Side-chain changes in an antibody Fv modelled against ferrous iron transport protein A

The starting design was an antibody Fv set against ferrous iron transport protein A from Bacillota, possibly a single domain of it. Structures and outcomes were computed, so every statement about binding rests on a predicted interface rather than a measurement.

Target sequence: MHHADTVTPENCHTHSAGGPRVPLSFVRAGKEATVQSVSGKDETKRFLGSLGLVEGAHVCVISEMNGDVIVKVKGTRVAISKSMARRVMTV

Starting design: VH: EVQLVESGGGLVQPGGSLRLSCAASGFTVRDYEMHWVRQAPGKGLEWVASINLEISSTSYADSVKGRFTISADTSKNTAYLQMNSLRAEDTAVYYCAREKDPDYDDDYDSGDAIAYWGQGTLVTVSS VL: DIQMTQSPSSLSASVGDRVTITCRASQSIGNKLAWYQQKPGKAPKLLIYSASRLQSGVPSRFSGSRSGTDFTLTISSLQPEDFATYYCQQDLSTPLTFGQGTKVEIK

Predicted structure:
Amino acid sequence: MHHADTVTPENCHTHSAGGPRVPLSFVRAGKEATVQSVSGKDETKRFLGSLGLVEGAHVCVISEMNGDVIVKVKGTRVAISKSMARRVMTV
Amino acid sequence: EVQLVESGGGLVQPGGSLRLSCAASGFTVRDYEMHWVRQAPGKGLEWVASINLEISSTSYADSVKGRFTISADTSKNTAYLQMNSLRAEDTAVYYCAREKDPDYDDDYDSGDAIAYWGQGTLVTVSS
Amino acid sequence: DIQMTQSPSSLSASVGDRVTITCRASQSIGNKLAWYQQKPGKAPKLLIYSASRLQSGVPSRFSGSRSGTDFTLTISSLQPEDFATYYCQQDLSTPLTFGQGTKVEIK
């Protein structure tokens, strides 16, 4: 079944289950992803966790540019650099 | 090509101050955690300090806390180590270093291993 | 703080020998362990990251393994260019800490 849904940057919908495992920096605008894991030292993981980026969190990518993303997580919009977003593995 | 070039080492008296510079090229210092690692003559490696501008984090070895300050100037793409109240035991070669790029192959958790090192700059603290 | 206890402090070996260097963490660090090689007058060179992952450009005779908090660097067949000092380092949390080093010498 082909999905033709288009989502606005402010409105993400889950289109299908079992999407590819990718870093958050590769998730396109309008897509929802679920955080699978976060890499880095404890300090980096703590920082990303303070933004809501923890295992099992739902993340909506509002915009992306060369791996930099603006995401919505727990109702809050946050800007995440490419270098931090690539530490967040998603499905 | 990633390059790190340290400068600012030299001879200084105990209690004196010195600032080390690490000019970076091939990457933007804002995007990567940067380290200073030192090695006293004939001794092993000792981590000194780290800075991560992305998460606004600085950290220091207990042996240098309160005396050393790590910083970076993104407009010059340069990291610094300000060393105050220097002691004889601070005598070492000081390496600037940068974390590895992530590995996407199997497990995204590639850690924060230190993949890039400068040539080192010698600091000698002596009367 | 996480202490890394490396052994032996030095060893003598011949070309072709299998060499094993061990490193123990004072607490669980998962796979957050790196191995470095350093030759006199040179900066350290990353060999192994994430306990067992081979850094690009490092010969396949180098390998790393983990059992709990015990970590091992193995050189399967020692070559002349492998005579150096080796360090382990935990990269789980600051303060980052190195082992004391293992000097691998000829004979």

H: and L: mark the heavy and light chains, each numbered sequentially; unprefixed residues are the target's. CDR-H3 reached from the S39–K41 loop to the helical R86 and R87, forming salt bridges with both arginines. CDR-H1 met K41 and R86, CDR-H2 lay against F47 and M84, and CDR-L3 ran alongside D42 and E43 in another helix. Each step altered the template, the best design up to that point.

Step 1. The changes were D to N at position H:109, which rested on S39, and L to K at position L:92, which shared a backbone hydrogen bond with D42. The design ranked higher and became the template. Both residues kept their contacts, and L:K92 added a salt bridge to D42. That charge pairing probably helped, although neither change was tested alone.

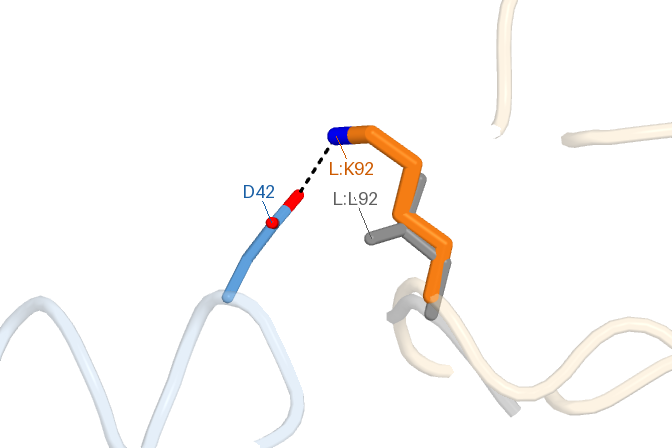
L to K at position L:92 beside D42, with the old side chain gray, the new one orange and the target blue. The close-ups each come from a single predicted structure, whose polar contacts are dashed; some don't hold up in repeat predictions, and the text doesn't count them.

Step 2. I to L at position H:55, against F47 and M84, accompanied Y to D at position H:104, which lay on P23 and R86 and hydrogen-bonded through its backbone to R21. A weaker binder was expected. H:L55 held the same neighbours, but H:D104 lost steady contact, suggesting that a small acid could not replace the ring's broad surface.

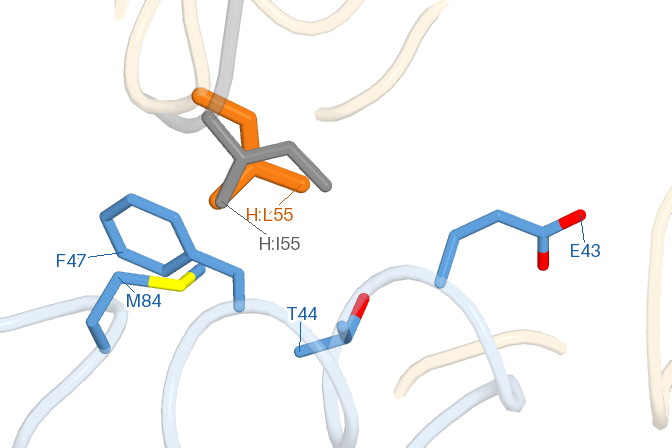
I to L at position H:55, with E43, T44, F47 and M84.

Step 3. CDR-H1 received D to H at position H:31, Y to Q at H:32 and E to Q at H:33, alongside K to D at L:92. The first two had contacted R86, and the others had formed salt bridges with K41 and D42, respectively. By the model, binding became far less likely. No reliable placement emerged, so blaming the removal of those charge pairs is only an inference.

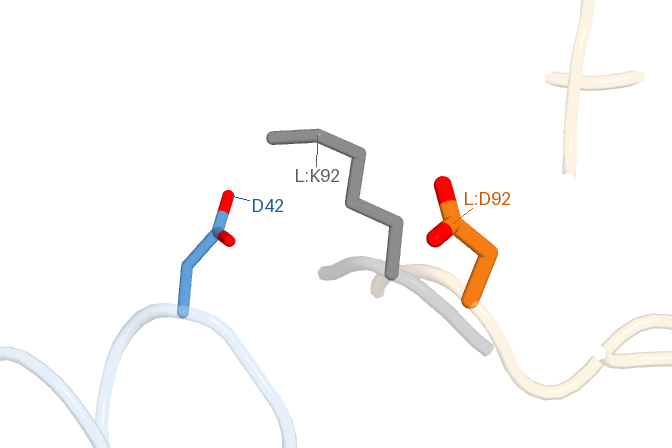
K to D at position L:92, with D42.

Step 4. This step combined D to S at position H:31 and Y to I at H:32, both R86 contacts, with D to E at the unengaged H:105 and D to N at H:112, which touched G40 and K41 and paired with R87. It ranked lower. The first three new residues only grazed the target. H:N112 hydrogen-bonded to the G40–K41 backbone but, being neutral, gave up the R87 salt bridge, a plausible part of the cost.

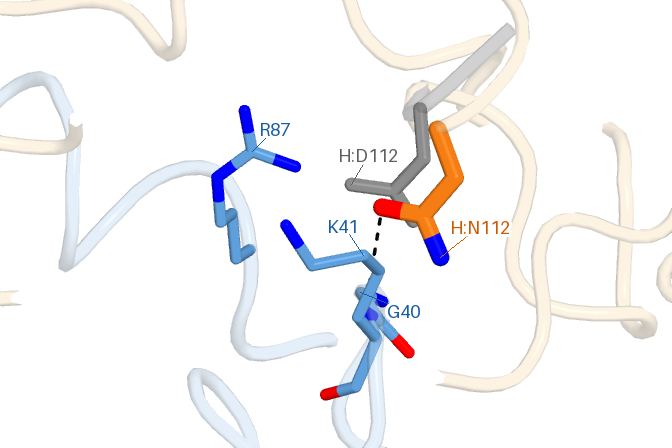
D to N at position H:112, with G40, K41 and R87.

Step 5. The sole change was T to N at position L:94, where threonine hydrogen-bonded to E43 through both backbone and side chain. The ranking was essentially unmoved, and the template stayed. Asparagine kept the backbone bond and traded the side-chain bond for one to K41, apparently an even exchange.

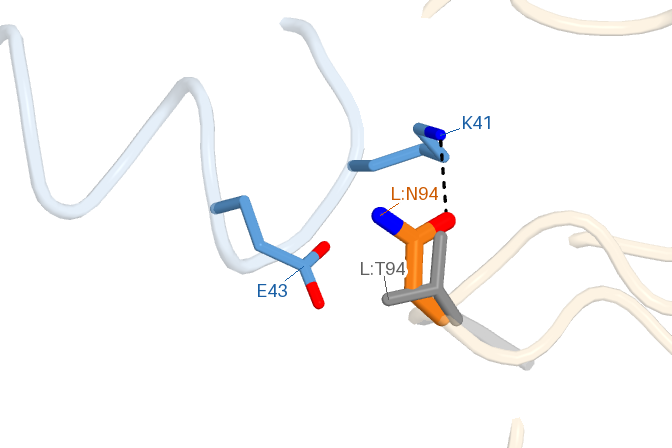
T to N at position L:94, with K41 and E43.

Step 6. The same E43-bound threonine was changed again, T to D at position L:94. This design was expected to be a stronger binder and was carried forward. Aspartate retained the backbone bond and formed a salt bridge with K41, which seemingly outweighed the nearby like charge of E43.

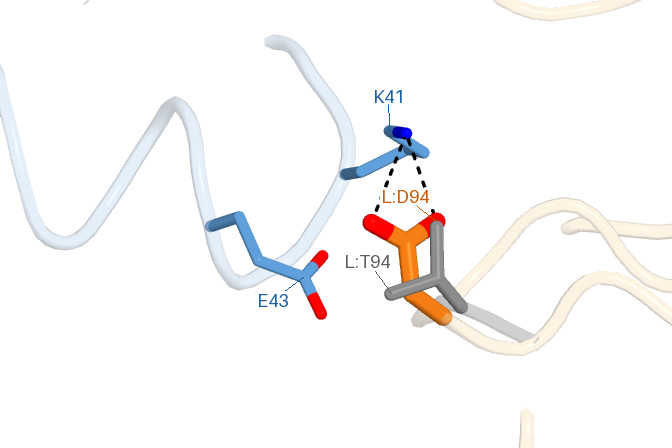
T to D at position L:94, with K41 and E43.

Step 7. In CDR-H3, D to G at position H:106 and Y to F at H:108 replaced residues that brushed R21 and S39, respectively. They came with A to L at H:115, which had no steady contact, and D to N at L:94, the new partner of K41. The model judged binding more likely, and all four changes entered the template. H:F108 settled across S37, S39, R87, V88 and M89, while the H:G106 backbone bonded to R21. H:L115 stayed unengaged, and L:N94 held K41 by a hydrogen bond. The better-seated ring and glycine's flexibility may have contributed, but neither was isolated here.

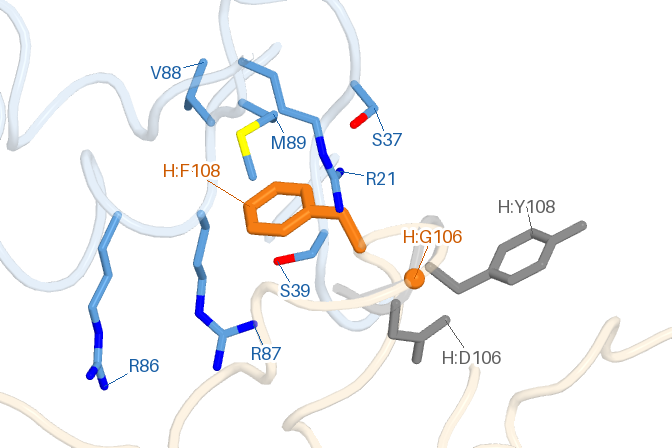
Y to F at position H:108 and D to G at H:106, with R21, S37, S39 and R86–M89.

Step 8. The changes were E to D at position H:33, paired with K41; P to L at H:102, against R86 and R87; F to V at H:108, on the patch around M89; and N to R at H:109, skimming S39. The result ranked far lower. Valine reached only S39 and M89, while the other three kept their contacts. H:D101 also lost its R86 salt bridge, so reduced coverage and a shifted loop may both have mattered.

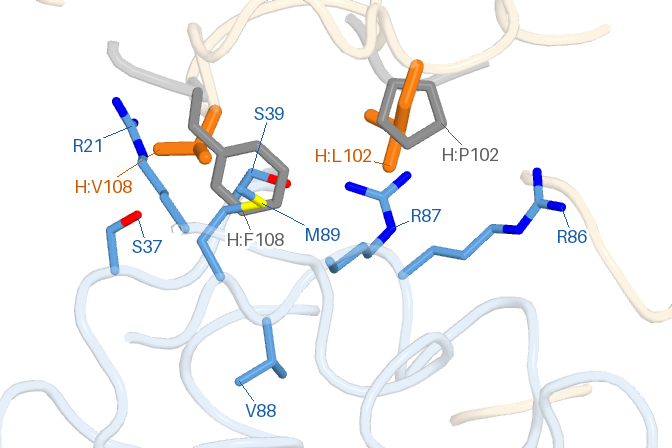
F to V at position H:108 and P to L at H:102, with R21, S37, S39 and R86–M89.

Step 9. E to Y at positions H:99 and H:112 replaced the acids paired with R87, except that the latter was a D to Y change. Added to these were I to L at H:55, touching E43 and F47, and Y to P at H:104, touching R21, P23 and R86. A much weaker binder was predicted, and the model could not place it with confidence. Exchanging R87's acidic partners for bulky neutral rings was a possible cause.

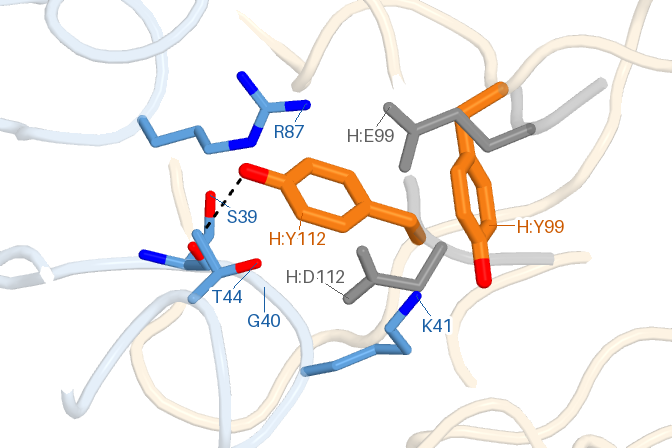
D to Y at position H:112 and E to Y at H:99, with S39–K41, T44 and R87.

Step 10. F to I at position H:108 was made alone, at the ring spanning S37, S39 and R87–M89. Binding was less likely, by the model. Isoleucine touched only S37 and V38, and the bonds from H:Y104 to R21 and L:K32 to G40 disappeared. Hydrophobicity alone seemed insufficient without the ring's reach and flat shape.

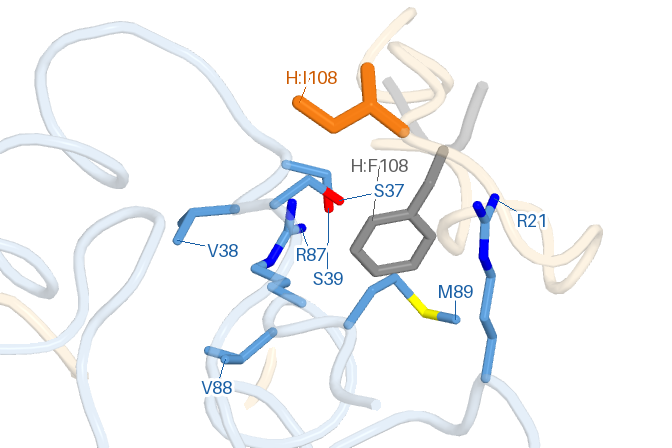
F to I at position H:108, with R21, S37–S39 and R87–M89.

Step 11. The heavy chain took E to L at position H:54, which contacted S81 and M84, and F to Y at H:108, on the M89 patch. The light chain took R to N at the unengaged L:53 and K to L at L:92, the partner of D42. The ranking fell sharply. The leucines lost the S81 hydrogen bond and the D42 salt bridge, and tyrosine shifted to R21 and M89. Any of these could have contributed.

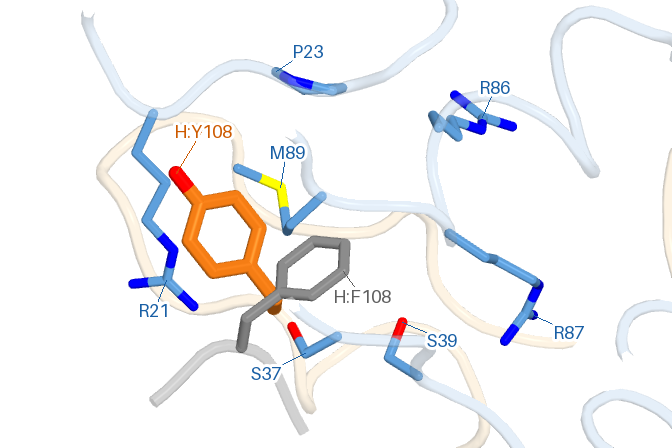
F to Y at position H:108, with R21, P23, S37, S39, R86, R87 and M89.

Step 12. F to Y at position H:108, on the same patch, was paired with K to D at L:92, opposite D42. The design was expected to be a far weaker binder. Tyrosine stayed on S39, R87 and M89 and bonded to the R86–R87 backbone. L:D92, however, placed like charges together, and L:S93 and L:N94 lost their hold on D42 and E43, pointing to repulsion as a likely factor.

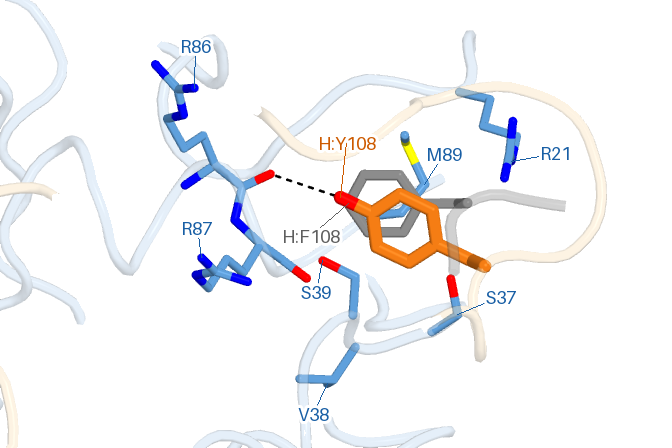
F to Y at position H:108, with R21, S37–S39, R86, R87 and M89.

Step 13. Y to F at position H:32 and D to E at H:101 altered a ring and a salt bridge at R86, while D to Y at L:91 and L to F at L:96 altered marginal K41 contacts. The model made binding much less likely. H:F32 stayed on R86 and L:F96 leaned on K41, but H:E101 lost its salt bridge, and H:P102 also left R86. The longer acid may have fitted poorly, though the added light-chain bulk could share the blame.

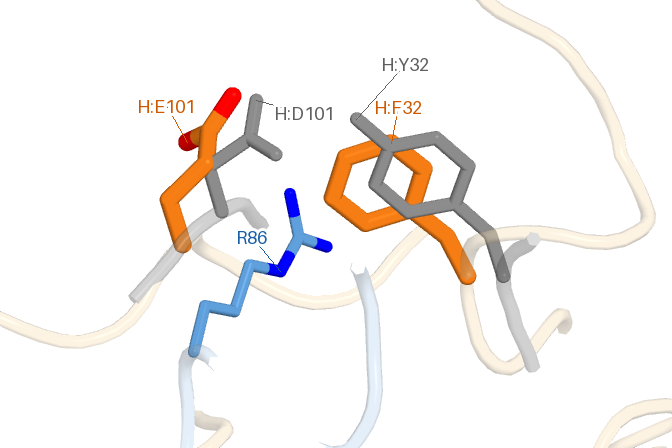
Y to F at position H:32 and D to E at H:101, with R86.

Step 14. D to N at position H:31, resting on S83, came with F to H at H:108, on the M89 patch. The pair ranked below the template. H:N31 kept its contact, and histidine covered much of the patch, hydrogen-bonding to S37 and the R87 backbone. The contacts did not clearly explain the decline, though a polar ring may suit this surface less well.

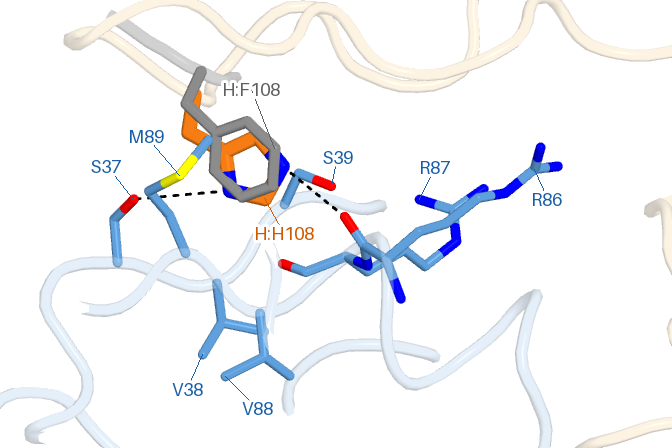
F to H at position H:108, with S37–S39 and R86–M89.

Step 15. P to W at position H:102, against R86 and R87, was combined with D to V at H:107, which grazed R21. The prediction was for a weaker binder. Tryptophan met S39 and R86, and valine made no steady contact. The H:D101 salt bridge vanished, as in step 8, hinting that proline helped shape the loop.

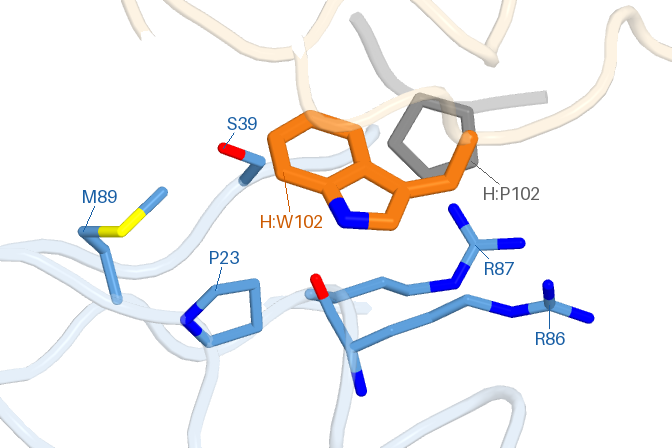
P to W at position H:102, with P23, S39, R86, R87 and M89.

Step 16. CDR-H3 received Y to E at position H:104 and G to I at H:106, both backbone-bonded to R21; F to Y at H:108, on the M89 patch; and D to E at H:112, paired with R87. It ranked lower. H:E112 kept the salt bridge and added a bond to T44, but H:E104 moved to F26, H:I106 scarcely reached the target and H:Y108 disengaged. These losses probably dominated.

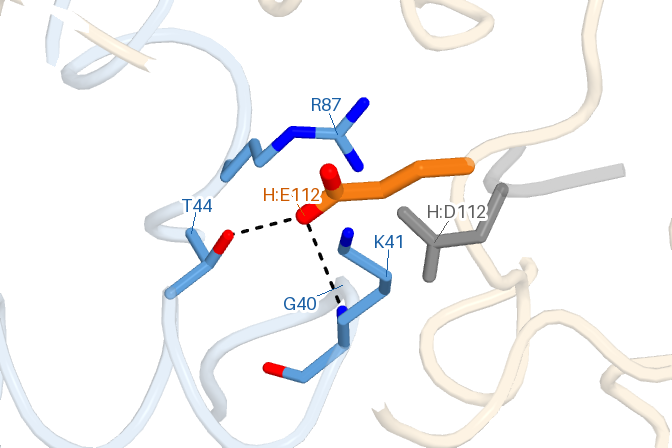
D to E at position H:112, with G40, K41, T44 and R87.

Step 17. F to V at position H:108, on the M89 patch, joined K to D at L:92 and S to A at L:93, both against D42, and N to F at L:94, bonded to K41 and E43. Binding was far less likely, by the model. H:V108 and L:A93 lost steady contact, L:D92 left D42, and L:F94 touched its neighbours without hydrogen bonds. Both loops appeared to have loosened.

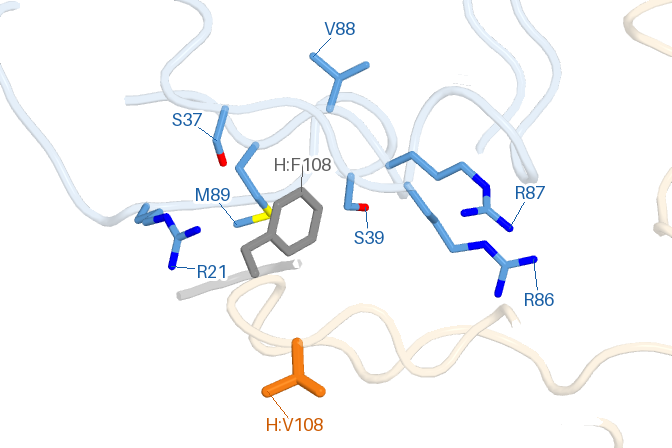
F to V at position H:108, with R21, S37, S39 and R86–M89.

The best design came from step 7. It carried H:G106, H:F108, H:N109, H:L115, L:K92 and L:N94, ranked far above the start and had a confidently predicted interface.

Final design: VH: EVQLVESGGGLVQPGGSLRLSCAASGFTVRDYEMHWVRQAPGKGLEWVASINLEISSTSYADSVKGRFTISADTSKNTAYLQMNSLRAEDTAVYYCAREKDPDYDGDFNSGDAILYWGQGTLVTVSS VL: DIQMTQSPSSLSASVGDRVTITCRASQSIGNKLAWYQQKPGKAPKLLIYSASRLQSGVPSRFSGSRSGTDFTLTISSLQPEDFATYYCQQDKSNPLTFGQGTKVEIK

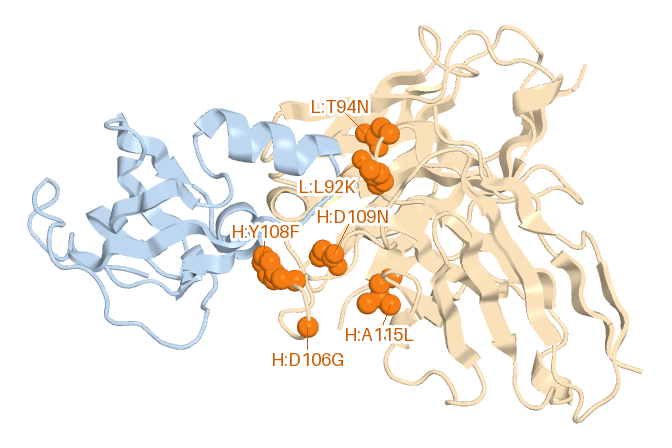
The final complex, with the target pale blue, the binder pale orange and side chains differing from the start as orange spheres.

The predictions favored phenylalanine at H:108, spread over S37, S39 and R87–M89. Every design that replaced it with an aliphatic residue or a more polar ring ranked lower, although only isoleucine was tested alone. They also favored acids facing the basic residues: H:E33 at K41, H:D101 at R86, and H:E99 and H:D112 at R87. Opposite the acidic D42, the preferred residue was lysine at L:92. At L:94, a small polar or acidic side chain could reach K41 while its backbone held E43.

Further support came from H:Y32, H:P102 and H:Y104 around R86, H:G106 at R21, and H:E54 and H:I55 near S81, M84 and F47; this evidence came from grouped changes and is less certain. The predictions argued against an acid at L:92, neutral partners for R87, bulky replacements for H:P102 and loss of the rings at H:104 and H:108.